The starting design is a 66-residue helical minibinder set against a heme-degrading domain-containing protein from Martelella. All structures and binding effects described here are computed, with no experimental measurements behind them.

Target sequence: MSERLEQIARLEEERQALTLPAFNADIAWAIGTHIRDRASAEKFPIAIEVSGIGGRLFFASMPGASPDNAEWIRRKRNVVERFFESSLLVTLRCDERGRKIPEQFKLSEADFVHSGGGVAIRTKDSGFVGCVTVSGLTQYQDHTLGADALRALIASWK

Starting design: MEKEFERALKMMLKIDGVSASDYTPDQLDRFYELFKKAKAADPDIPQTDLVSQFQFARHDIEDEAQ

Computed backbone of the complex, before any changes:
């Protein structure tokens, strides 16, 4: 009963904790490189995207990643851009209601996926400004890689 | 502020493909109460955060309309 609700609450708190002081192409590169370097060291077969309002700013595909990962990234990013929330948070909220994201909001399954791995990028002054999206592991692992990159960036920013 | 509420509501309606006429006055009042609660919690809340809250509240508000 309450485990999913606790996960939702933690993700809602995470949103505030992951707010960046600023966002631009250099910052997008730092986010992407953090994930790419970790994936290289741990041999994660993932694809990684960081995007802003104007489009893709960083993309990497690690050894062993599926050709389909780029399409999964697009569909996860579309959820983040539609709702201004991580795709994991949207997924869990829809699971609590017993419906998948496309069904609940009458969206195309071709363009929106019920899966975590997209993380909204926010700044205090602008709110939503972009997305870091990972595909290739479980939905929780994909989300955590993106969220951890944002945490690492914030911790080194001080 | 009433103009800030109207902008956020209009953005949600446009993104979700629905109209204000799809809602009763009581349902619209529930969006406004949510707006007031959000502003009380964070006076500087960005518009996209307000819109996100409206999008998920819309589902609850519609389900309770029986």
């Amino acid at each position: 009963m309450s485990e999913r609700l606790e996960q939702i609450a933690r993700l809602e708190e995470e949103r505030q904790a992951l707010t960046l002081p600023a966002f631009n192409a250099d910052i997008a590169w730092a986010i992407g490189t953090h994930i790419r370097d970790r994936a290289s060291a741990e041999k994660f077969p993932i694809a990684i995207e960081v995007s802003g309002i104007g489009g893709r700013l960083f993309f990497a595909s690690m050894p062993g990643a599926s050709p389909d990962n780029a399409e999964w990234i697009r569909r996860k990013r579309n959820v983040v851009e539609r709702f201004f929330e991580s795709s994991l948070l949207v997924t869990l909220r829809c699971d609590e209601r017993g419906r998948k994201i496309p069904e609940q909001f009458k969206l195309s399954e071709a363009d929106f996926v019920h899966s975590g791995g997209g993380v909204a990028i926010r700044t205090k002054d602008s709110g939503f400004v972009g997305c870091v999206t990972v595909s290739g592991l479980t939905q929780y692992q994909d989300h955590t890689l993106g969220a951890d990159a944002l945490r690492a960036l914030i911790a080194s920013w001080k | 502020m009433e103009k800030e509420f109207e902008r956020a509501l209009k953005m949600m309606l446009k993104i979700d493909g629905v109209s204000a006429s799809d809602y009763t006055p009581d349902q619209l009042d529930r969006f406004y109460e949510l707006f007031k609660k959000a502003k009380a919690a964070d006076p500087d809340i960005p518009q996209t955060d307000l819109v996100s809250q409206f999008q998920f509240a819309r589902h609850d508000i519609e389900d309770e309309a029986q």

The binder lays its first and third helices over target residues R82, F83, F84 and E85. The third helix runs from the target strands carrying R122 and F128 to a helical surface bearing V90, R93, R97, Q104 and F105. Each mutant is compared with its parent, the best design up to that point.

What follows from K to R at position 14, where the binder's first-helix lysine has no lasting contact with the target?

Prediction: The substitution is harmless, leaving the mutant about level with the parent. R14 finds no regular partner either, so exchanging one long, positive side chain for another probably goes unfelt at the interface. The parent stays.

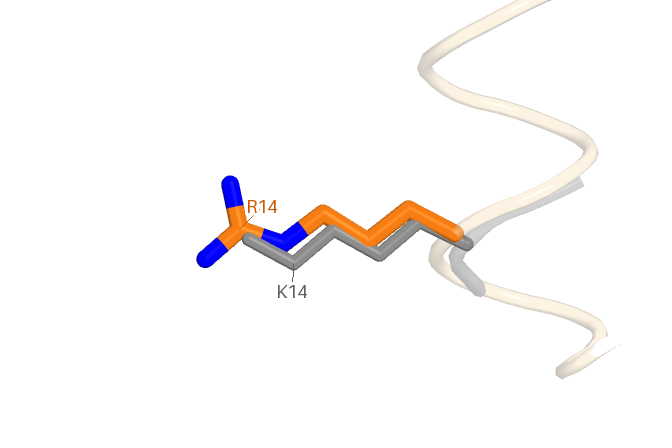
K to R at position 14, with the old side chain in gray and the new in orange; target residues, blue in these close-ups, are too distant to appear here. Dashes in these pictures mark polar contacts in a single prediction; a bond that most other predictions lack is treated as absent in the text.

In the binder's third helix, D60 forms a salt bridge with target R97. How does D to N at position 60 fare?

Prediction: Little changes, and the parent is kept. N60 hydrogen-bonds to R97, while binder D63 picks up a salt bridge to the same arginine. Together these may make up for the lost charge pair.

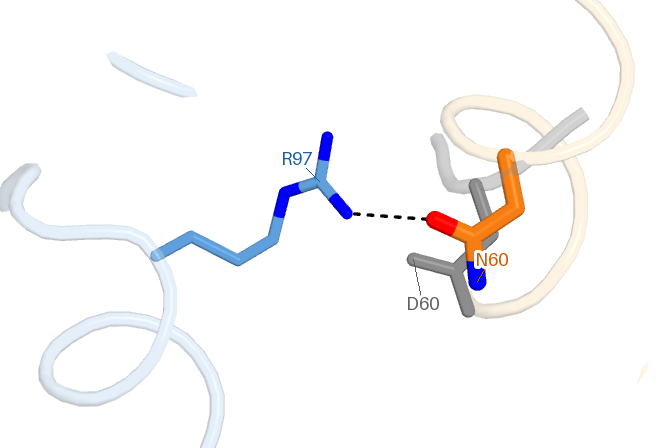
D to N at position 60, beside target R97.

Binder V51, also in the third helix, rests against target F84. What is the effect of V to S at position 51?

Prediction: This mutant does worse and is dropped. It cannot be placed reliably on the target, so its contacts are unknown. Serine is smaller and polar, and likely covers the phenylalanine ring less well than valine's methyl groups do.

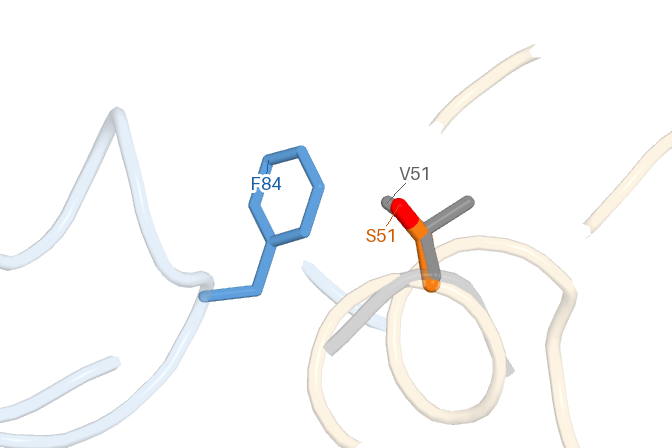
V to S at position 51, beside target F84.

Early in the third helix, binder T48 touches target F84 and F128 and hydrogen-bonds to the F128 backbone. What does T to E at position 48 do?

Prediction: Glutamate is harmful, and T48 stays. No dependable bound arrangement emerges. A longer, charged side chain plausibly fits poorly against these aromatic rings, and it lacks threonine's hydroxyl for the backbone bond.

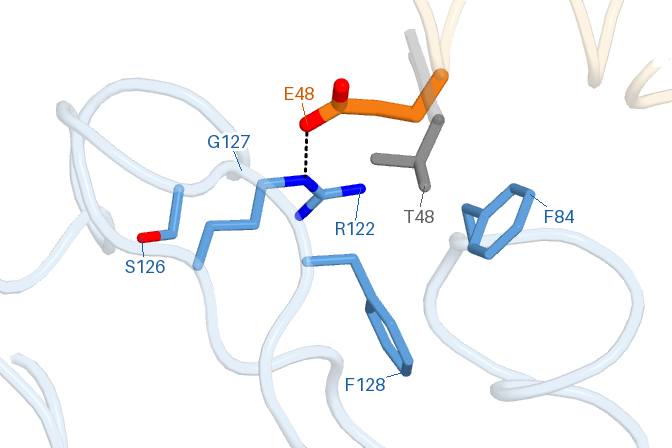
T to E at position 48, with target F84, R122, G127 and F128 nearby.

Binder F56 sits in the third helix among target F83, V90, R93 and F105. How does F to W at position 56 compare?

Prediction: The substitution is helpful, and this mutant becomes the parent. W56 keeps V90, R93 and F105, gives up F83 and reaches R97. The larger indole ring probably covers more of this surface, where arginines offer both hydrocarbon stems and positive groups that sit well against an aromatic face.

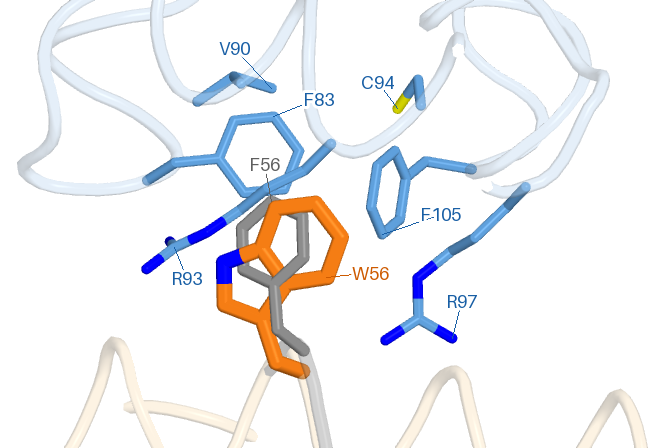
F to W at position 56, among target F83, V90, R93, R97 and F105.

With W56 in place, binder D60 still pairs with target R97. What comes of D to R at position 60?

Prediction: Reversing the charge is harmful, so D60 is retained. R60 has no consistent partner, and W56 loses touch with R97. A salt bridge appears elsewhere, between binder D42 and target K124, without rescuing the mutant. Since neutral asparagine is tolerated in the starting design, the trouble may lie in setting a long, positive side chain beside R97.

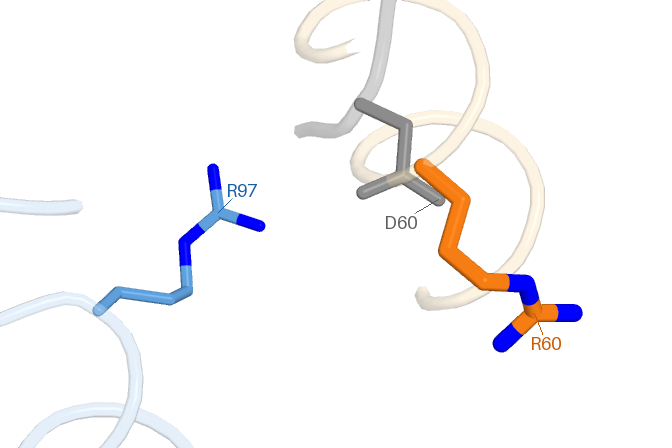
D to R at position 60, beside target R97.

On the binder's first helix, D16 makes a salt bridge with target R82. What happens with D to Y at position 16?

Prediction: The mutant falls behind the parent and is set aside. Y16 only grazes R82 and F83, while binder I15 loses contact with F84 and binder Q55 with F83. The bulky ring seems to forfeit the charge pair and unsettle its neighbours as well.

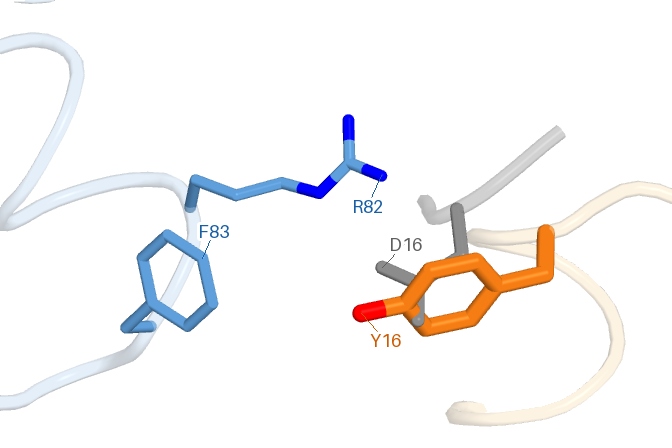
D to Y at position 16, near target R82 and F83.

Binder Q55, midway along the third helix, hydrogen-bonds to the backbone of target R82 and leans on F83. What is the result of Q to D at position 55?

Prediction: Aspartate is very harmful, and the parent stands. The mutant has no trustworthy position on the target. Glutamine's amide can donate a hydrogen bond to a backbone carbonyl, which a shorter, negative side chain cannot do, and that loss may account for the result.

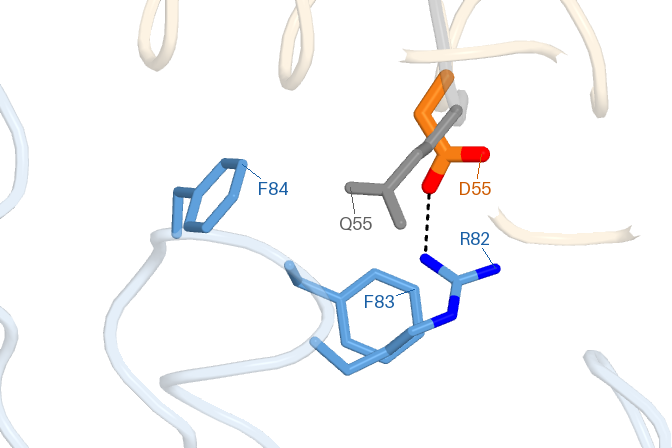
Q to D at position 55, near target R82, F83 and F84.

What about Q to E at position 55, which preserves the length of the side chain that meets the target's R82 backbone and F83 ring?

Prediction: Here too the harm is large, the placement is uncertain, and Q55 stays. Because glutamate has nearly the shape of glutamine, reach alone is unlikely to explain the two results. Both acids remove a hydrogen-bond donor and add a negative charge, and either change could be responsible.

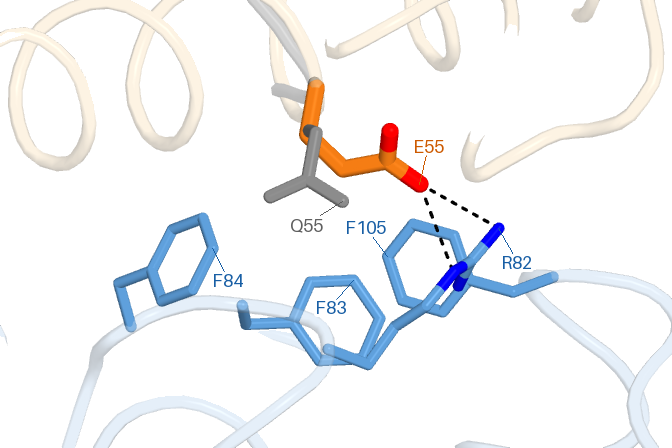
Q to E at position 55, near target R82, F83, F84 and F105.

Binder D49, in the third helix, forms a salt bridge with target R122. Where does D to Q at position 49 leave the design?

Prediction: It ends up worse off, and the substitution is not kept. Q49 touches target R15 and hydrogen-bonds to target E85, but the link to R122 is gone. These new contacts appear to be worth less than the charge pair they replace.

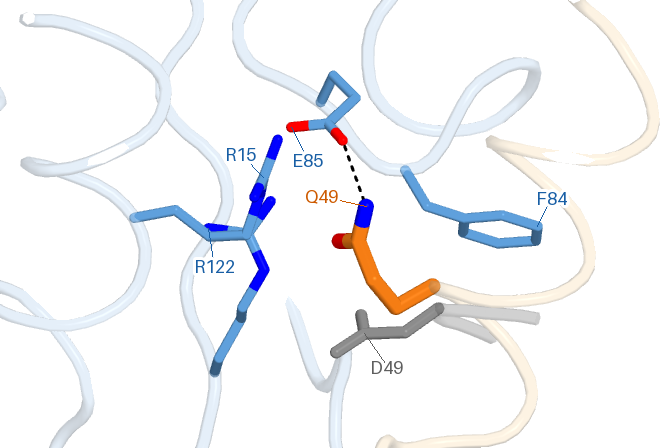
D to Q at position 49, among target R15, F84, E85 and R122.

In the loop before the third helix, binder P46 lies against target G127. How does P to A at position 46 turn out?

Prediction: Alanine is harmless but brings no gain, so the parent is unchanged. A46 just brushes target S126 and G127. Neither proline's rigidity nor its closer contact seems to contribute much.

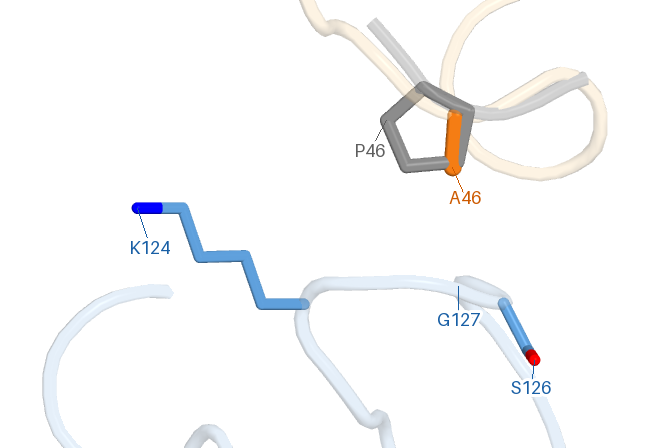
P to A at position 46, near target K124, S126 and G127.

Binder T48 nestles against target F84 and F128 and bonds to the latter's backbone. What does T to V at position 48, a swap of hydroxyl for methyl, bring?

Prediction: The substitution is strongly harmful and is discarded, with no reliable bound structure to inspect. Valine closely matches threonine in size and branching, so the result points to the hydroxyl and its hydrogen bond as important to this site.

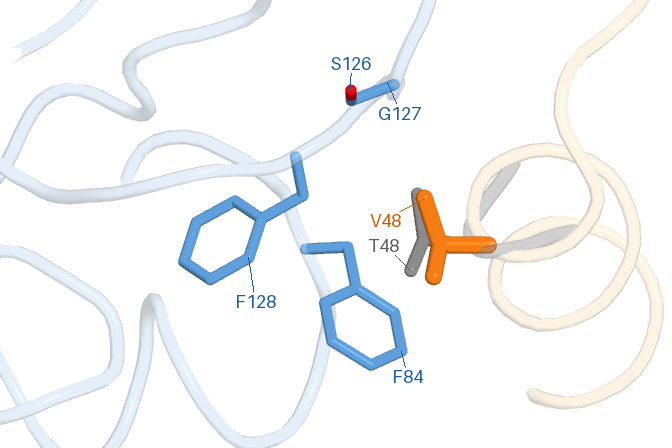
T to V at position 48, near target F84, S126, G127 and F128.

Near the end of the third helix, binder D63 pairs with target R99 in the current parent. What is the effect of D to H at position 63?

Prediction: Histidine proves harmful, and D63 remains. H63 holds no persistent contact with the target. Being mostly uncharged, it presumably lacks aspartate's attraction to this arginine-rich edge of the site.

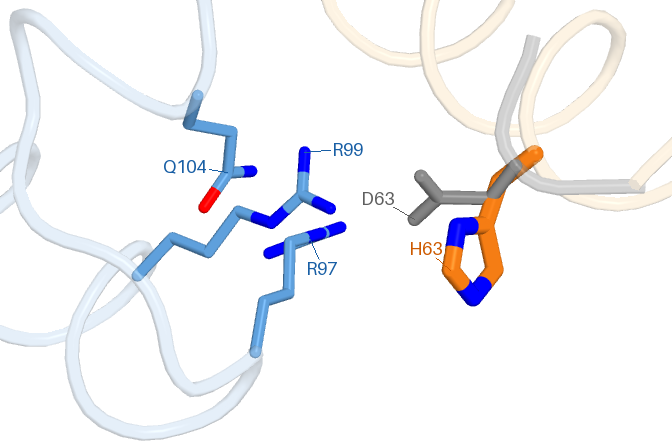
D to H at position 63, near target R97, R99 and Q104.

How does T to H at position 48 fare, putting a polar ring where the binder's threonine meets target F84, F128 and the F128 backbone?

Prediction: The parent again comes out ahead and is kept. H48 still contacts both phenylalanines, but the backbone hydrogen bond is missing. Glutamate, valine and histidine are all harmful here, which suggests that the site wants a compact side chain with a well-placed hydroxyl.

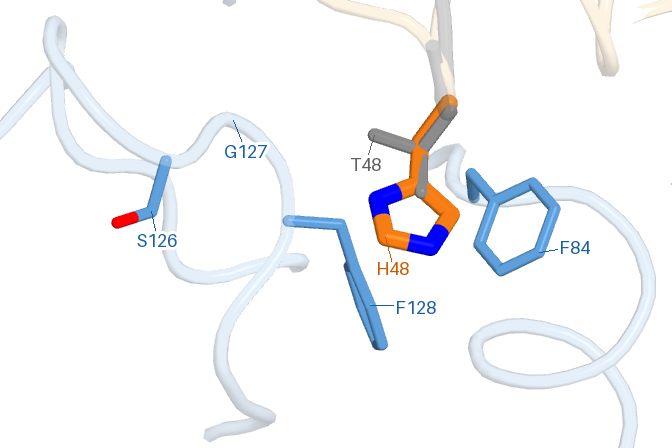
T to H at position 48, near target F84, S126, G127 and F128.

In the parent, third-helix H59 hydrogen-bonds to target R97 and Q104 and is in contact with both, as well as with F105. What follows from H to V at position 59?

Prediction: Valine is very helpful, and the mutant takes over as parent. V59 rests against R97 and F105, without the hydrogen bonds or any contact with Q104. A compact nonpolar group may suit the phenylalanine ring and arginine stem better than histidine does. Binder D42 also gains a salt bridge with target K124, though that bridge appears in the harmful R60 mutant too. The contacts do not fully explain so large a gain.

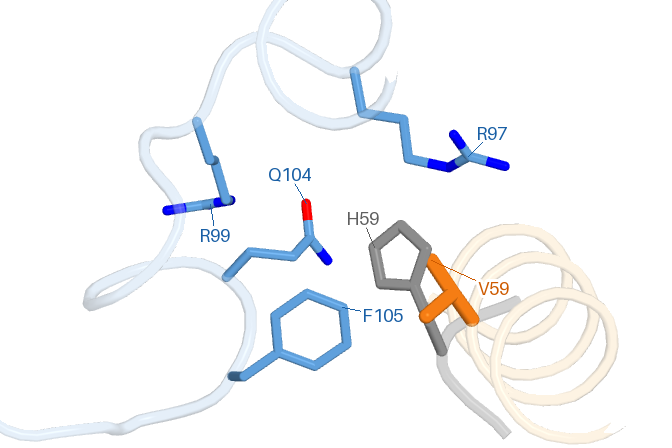
H to V at position 59, among target R97, R99, Q104 and F105.

Binder K14 still has no regular target partner. What does K to R at position 14 do in a parent carrying W56 and V59?

Prediction: It is harmless once more, with no clear difference, and the parent is retained. R14 does not engage the target, consistent with a position outside the interface.

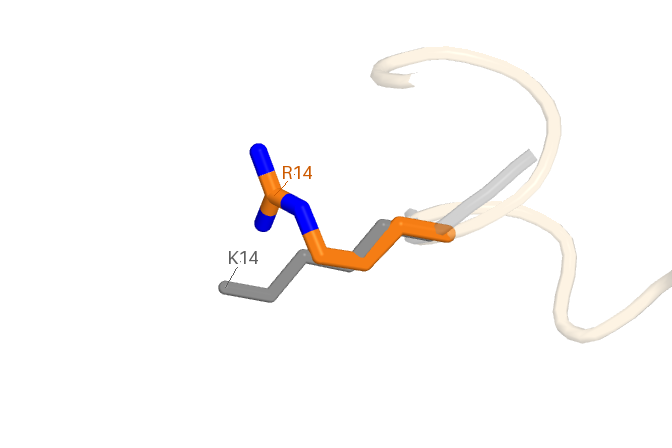
K to R at position 14, with no target residue near enough to be shown.

The best design overall carries F to W at position 56 and H to V at position 59. It is predicted to be far better than the starting design, and its interface is modelled with confidence.

Final design: MEKEFERALKMMLKIDGVSASDYTPDQLDRFYELFKKAKAADPDIPQTDLVSQFQWARVDIEDEAQ

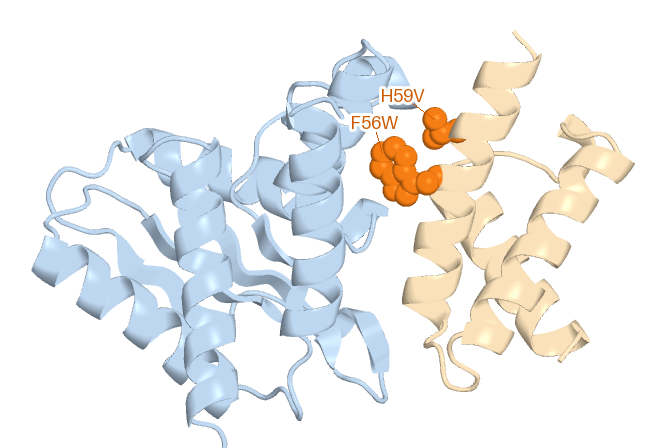
The whole final complex, with the target in pale blue, the binder in pale orange and the side chains that differ from the start as orange spheres.

Against this target, the predictions favor a binder that pairs nonpolar cover with hydrogen bonds to the target's backbone. Those bonds call for threonine at binder position 48, facing target F128, and glutamine at 55, facing target R82. Even the look-alikes valine at 48 and glutamate at 55 carry large predicted costs. Target F84 is best met by nonpolar valine at 51 rather than serine, with binder M11 and I15 alongside, though those two are untested. The surface formed by target V90, R93, R97 and F105 favors a large aromatic at 56 and a compact nonpolar residue at 59.

Around this core, the predictions favor aspartates at binder positions 16, 49, 60 and 63, near the target's arginines. Asparagine is tolerated at 60, as are arginine at 14 and alanine at 46. The changes to avoid are losing the hydroxyl at 48, placing an acid at 55, facing R97 with a positive charge at 60, and giving up the acids at 16, 49 or 63.